User: How can a nanobody grip a site made mostly of loops, where methionines and prolines offer nonpolar surface beside small polar residues and an aspartate? The target is a thioredoxin-like fold domain-containing protein from Candidatus Woesearchaeota.

Target: MIKSYKLFFTPMCPNCPSVKEFMKTQGMEGKEIDATSDEGIEEARKYEVMSVPTVLFFDEKGELIGRANNIEEVKRLIENKSLADVGKA

Starting nanobody: QVQLQESGGGLVQPGGSLRLSCAASGFIFSNDYMSWVRQAPGEGREWVSTINGNGDETYYADSVKGRFTIARDNVKNTLYLLMDSLKSDDTAVYYCARVGPKTYLIDYWGQGTQVTVSS

Advisor: The starting model lays CDR3 against those loops, while framework Trp47 meets target Pro11 and Thr36, and framework Arg45 forms a salt bridge with target Asp38. All structures and outcomes here are computed, not measured. Numbering is sequential along each chain.

User: In the binder, Tyr33 grazes target Met12, Thr103 touches target Ser51 and shares a backbone hydrogen bond with target Val52, and Leu105 rests against target Met50, Ser51 and Val52. How would you classify Tyr33 to Trp, Thr103 to Arg and Leu105 to Phe together?

Advisor: Affinity-reducing, by prediction. No reliable pose emerges. The larger side chains may crowd the interface, but none can be blamed individually.

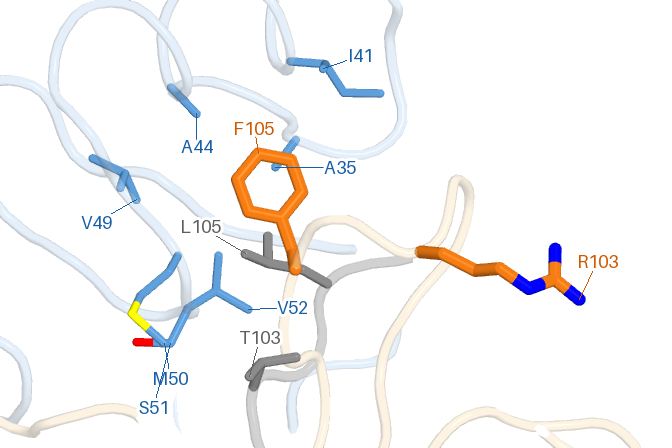
Leu105 to Phe and Thr103 to Arg near target Met50, Ser51 and Val52, with old side chains gray, new ones orange and target residues blue. The close-ups each come from a single predicted structure, whose polar contacts are dashed; the text counts only contacts that most of the models share.

User: Tyr104 in CDR3 contacts target Met12, Cys13 and Pro14, with a backbone hydrogen bond to target Thr10. Which way does Tyr104 to Arg push binding?

Advisor: Sharply downward in the model, leaving the placement uncertain. A flexible, charged chain probably cannot replace a ring on this nonpolar patch.

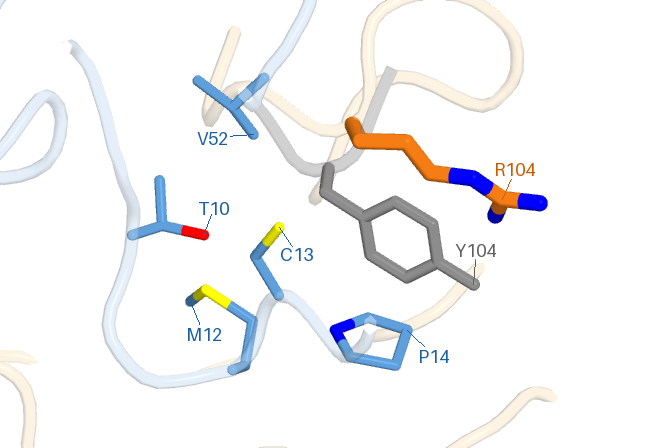
Tyr104 to Arg beside target Met12, Cys13 and Pro14.

User: Thr50 in CDR2 touches target Met12. Does Thr50 to Trp help, alongside Thr103 to Tyr and Leu105 to Tyr?

Advisor: No, predicted binding is worse, with no dependable pose. These aromatics may need more room than the site offers.

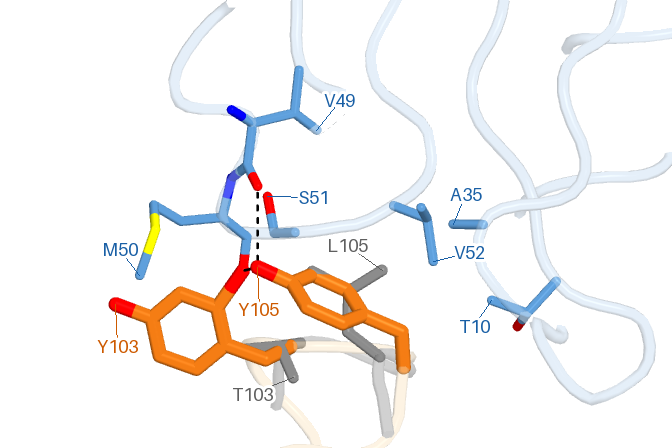
Leu105 to Tyr and Thr103 to Tyr near target Met50, Ser51 and Val52.

User: Classify Asn54 to Asp in CDR2 with Pro101 to Tyr and Asp107 to Gln in CDR3. None of the originals steadily touches the target.

Advisor: Predicted neutral. The replacements make no lasting contact either, which may explain the tolerance.

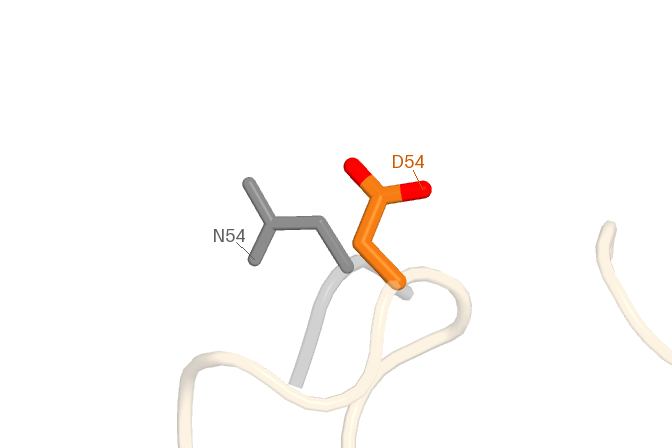
Asn54 to Asp, with no target residue nearby.

User: Binder Leu105 lies along target Met50 through Val52. Where does Leu105 to Thr alone send binding?

Advisor: Downward, computationally, and the pose becomes unclear. Shorter, more polar threonine probably gives up leucine's snug hydrophobic fit.

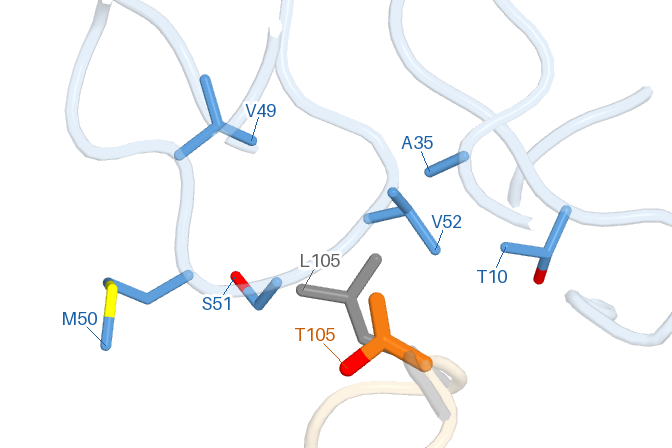
Leu105 to Thr near target Met50, Ser51 and Val52.

User: Does Asp56 to Ser, at a CDR2 position without steady contact, improve binding?

Advisor: No, predicted binding stays about the same, and serine also stays off the target. The starting design remains the reference, on which each variant is built and against which it is judged.

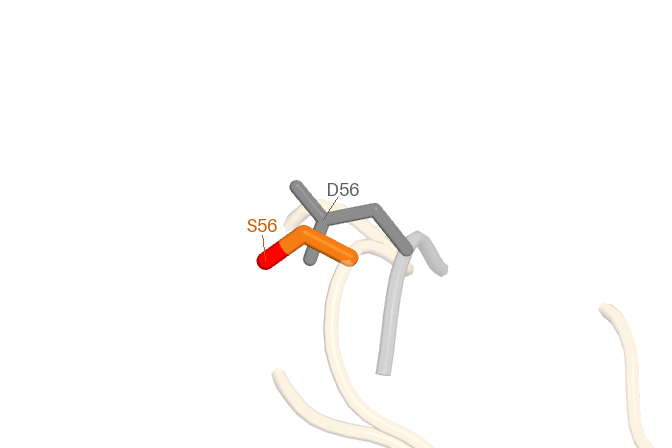
Asp56 to Ser, with no target residue in view.

User: In CDR3, Thr103 and Leu105 meet the target loop around Ser51, while Tyr104 covers the one around Cys13. Classify Thr103 to Ser, Tyr104 to Phe and Leu105 to Arg together.

Advisor: Affinity-reducing in the model, with no settled binding geometry. Putting a charge against target Met50 and Val52 may be costly, though the other two mutations could contribute.

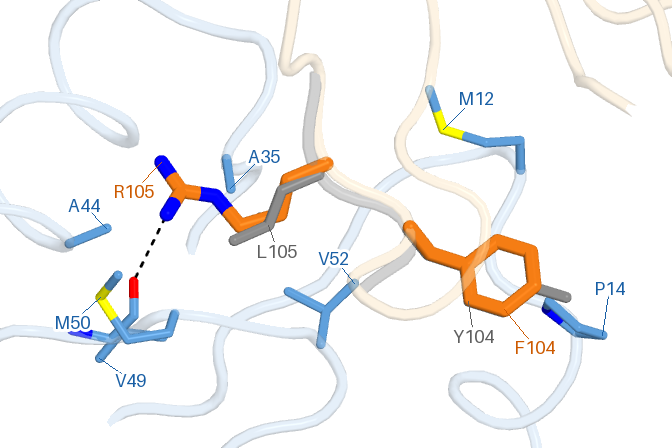
Leu105 to Arg and Tyr104 to Phe near target Met12, Pro14, Met50 and Val52.

User: Glu57 in CDR2 has no regular partner on the target. In which direction does Glu57 to Thr push binding?

Advisor: Upward in the prediction, so this variant becomes the reference. Thr57 makes no lasting contact, but binder Tyr59 now settles against target Met12, suggesting an indirect effect.

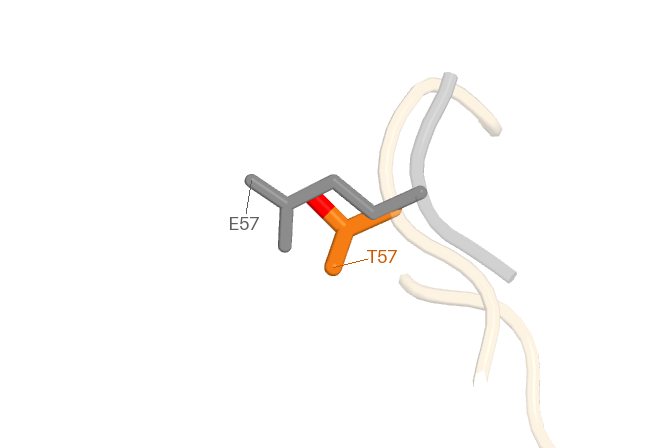
Glu57 to Thr, with no target residue close enough to show.

User: Besides that Tyr59 contact, Ser35 in CDR1 brushes target Met12. Do Ser35 to Arg, Tyr59 to Asp and Leu105 to Phe make the nanobody bind better?

Advisor: No, it is predicted to bind far worse, and cannot be placed reliably. Two new charges beside a nonpolar methionine seem unfavorable, and phenylalanine may fit leucine's space poorly.

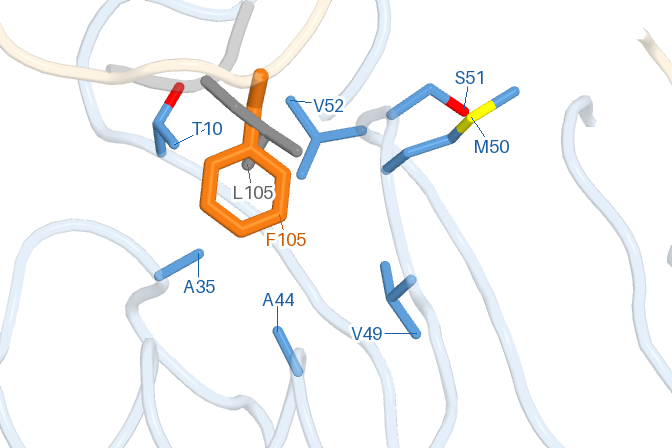
Leu105 to Phe near target Met50, Ser51 and Val52.

User: Classify Asp32 to Tyr in CDR1 with Asn54 to Asp and Asp56 to Ser in CDR2. None of the three holds a contact with the target.

Advisor: Strongly affinity-enhancing, by prediction, and all three join Thr57 in the new reference. They still make no steady contact, so contacts do not explain the gain. Both CDR2 mutations appear in earlier neutral variants, which hints at Tyr32, but no variant isolates it.

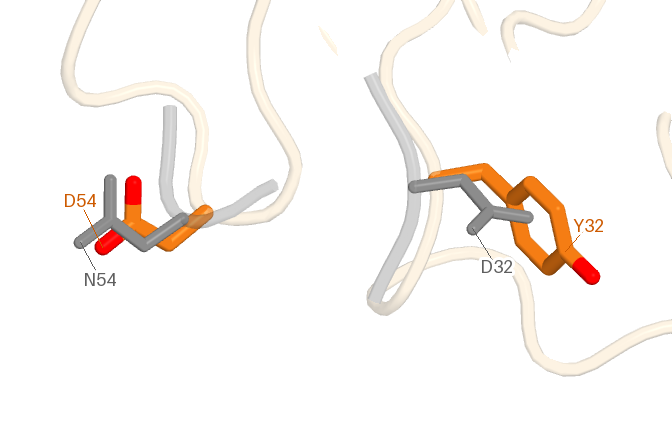
Asp32 to Tyr and Asn54 to Asp, with no target residue nearby.

User: Binder Tyr33 now joins Tyr59 against target Met12, and binder Thr103 still meets target Ser51 and Val52. Which way do Tyr33 to Val, Tyr59 to Met and Thr103 to Arg move binding?

Advisor: Steeply downward in the model, without a trustworthy pose. Removing both rings may uncover the methionine, while arginine could disturb the backbone pairing with target Val52.

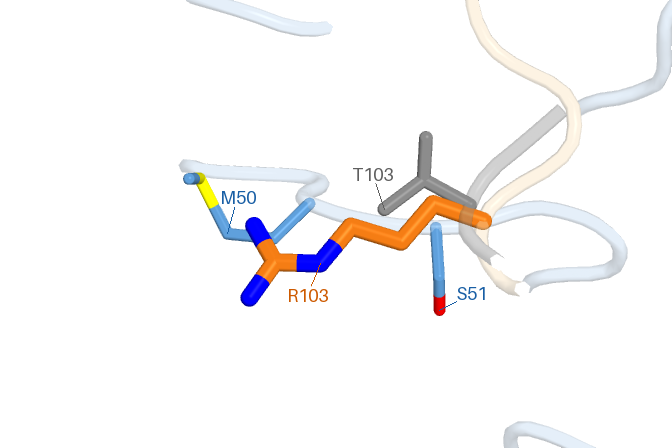
Thr103 to Arg beside target Met50 and Ser51.

User: Val99 in CDR3 also presses on target Met12. Does Val99 to Leu strengthen binding?

Advisor: No, computed binding is far worse, and the placement is uncertain. Leucine is also nonpolar but longer and differently branched, so the fit here is probably tight.

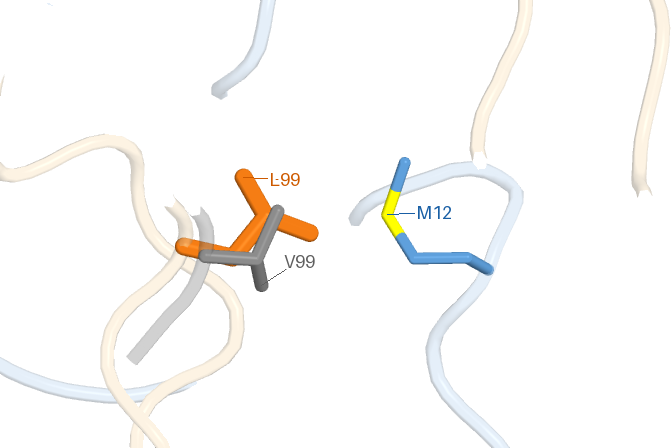
Val99 to Leu beside target Met12.

User: Returning to binder Leu105, against target Met50 through Val52, how would you classify Leu105 to Tyr alone?

Advisor: Strongly affinity-reducing in the prediction, with no clear pose. Since smaller threonine also fares worse, this spot seems to need both leucine's size and its nonpolar character.

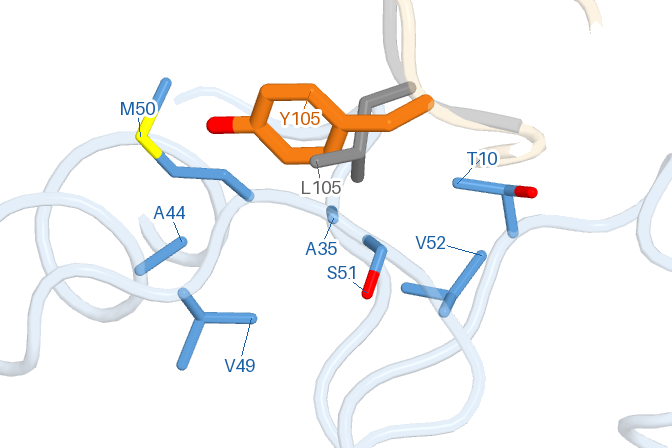
Leu105 to Tyr near target Met50, Ser51 and Val52.

User: Binder Tyr32, Ser56 and Pro101 lack lasting contacts. Where do Tyr32 to Asp, Ser56 to Asp and Pro101 to Tyr take binding?

Advisor: Downward, as modelled. The new residues also stay off the target, leaving the cause unclear. Restoring two negative charges may alter the loops or the overall electrostatics, though Tyr101 could play a part.

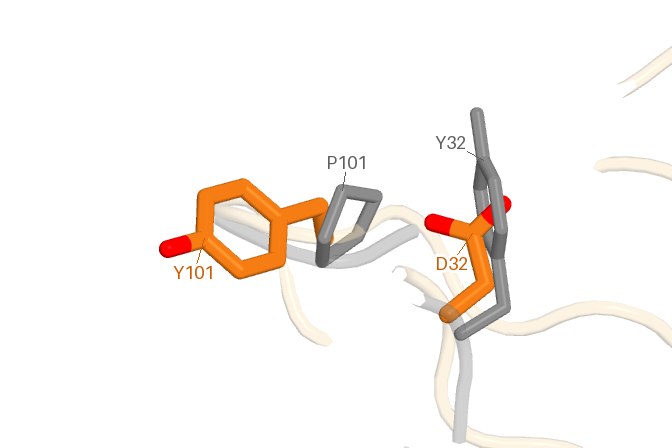
Tyr32 to Asp and Pro101 to Tyr, with no target residue in view.

User: Tyr33 in CDR1 leans on target Met12. Does Tyr33 to Asp alone improve binding?

Advisor: No, predicted binding is worse. Asp33 keeps no steady contact, binder Tyr59 leaves target Met12, and binder Trp47 loses target Thr36. Binder Gln39 gains a hydrogen bond to target Asp38, apparently too little to offset the lost packing.

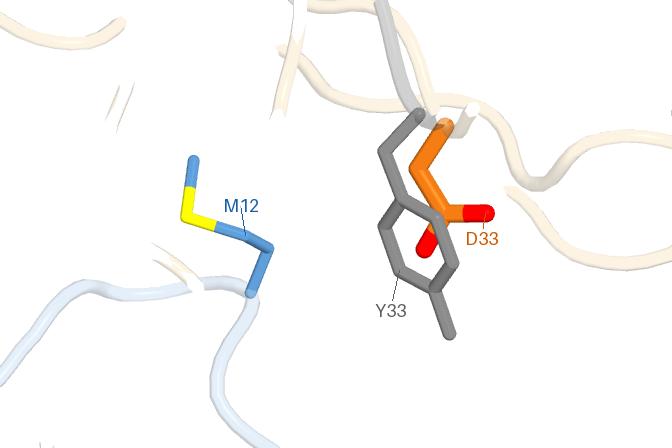
Tyr33 to Asp beside target Met12.

User: Lys102 in CDR3 has no consistent contact. Classify Lys102 to Glu.

Advisor: Neutral, computationally, so the reference keeps lysine. Glutamate finds no partner either, which probably explains why reversing the charge matters so little.

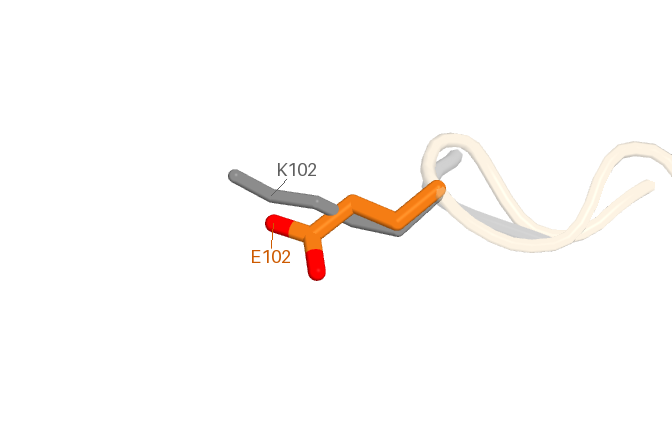
Lys102 to Glu, with no target residue nearby.

User: Binder Ser35 skims target Met12, binder Tyr104 engages target Thr10, Cys13 and Pro14, and binder Leu105 keeps its usual contacts. Which way do Ser35 to Thr, Tyr104 to Arg and Leu105 to Tyr push binding?

Advisor: Far downward in the prediction, with no convincing pose. Each CDR3 mutation is damaging alone, so they likely account for the drop, and the effect of Thr35 is unknown.

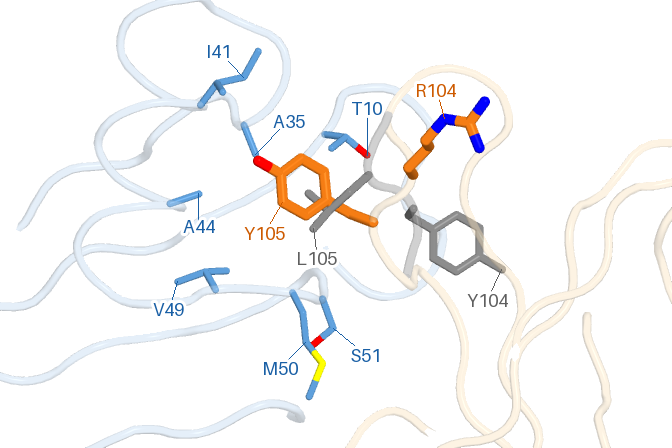
Leu105 to Tyr and Tyr104 to Arg near target Thr10, Met50 and Ser51.

User: Which design comes out best overall?

Advisor: The one carrying Asp32 to Tyr, Asn54 to Asp, Asp56 to Ser and Glu57 to Thr. It is predicted to bind far better than the start, with moderate confidence in its modelled interface.

Final nanobody: QVQLQESGGGLVQPGGSLRLSCAASGFIFSNYYMSWVRQAPGEGREWVSTINGDGSTTYYADSVKGRFTIARDNVKNTLYLLMDSLKSDDTAVYYCARVGPKTYLIDYWGQGTQVTVSS

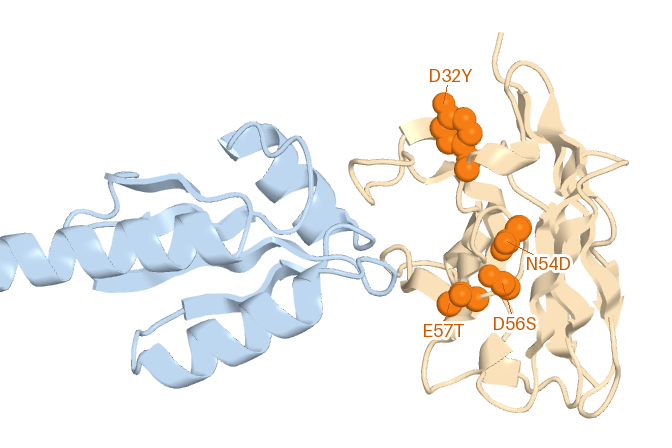
The whole final complex, with the target pale blue, the binder pale orange and side chains that differ from the start as orange spheres.

User: What does this target want from a binder?

Advisor: The predictions favor a closely fitted CDR3: tyrosine at 104 against target Cys13 and Pro14, leucine at 105 along target Met50 through Val52, and compact valine at 99 against target Met12. Binder Tyr33, Thr50 and Tyr59 complete the surroundings of that methionine. The final model also keeps binder Thr103 paired with the backbone of target Val52, binder Trp47 and Ile106 on target Thr36, and binder Arg45 bridging to target Asp38, though no variant isolates those four.

The predictions disfavor charge in place of the rings at 33 and 104, extra length at 99, and either a small polar residue or a bulky aromatic at 105. They favor keeping that core intact and varying CDR1 and CDR2 positions outside direct contact, where both improved variants also shed net negative charge, a possible but unproven reason for their gains.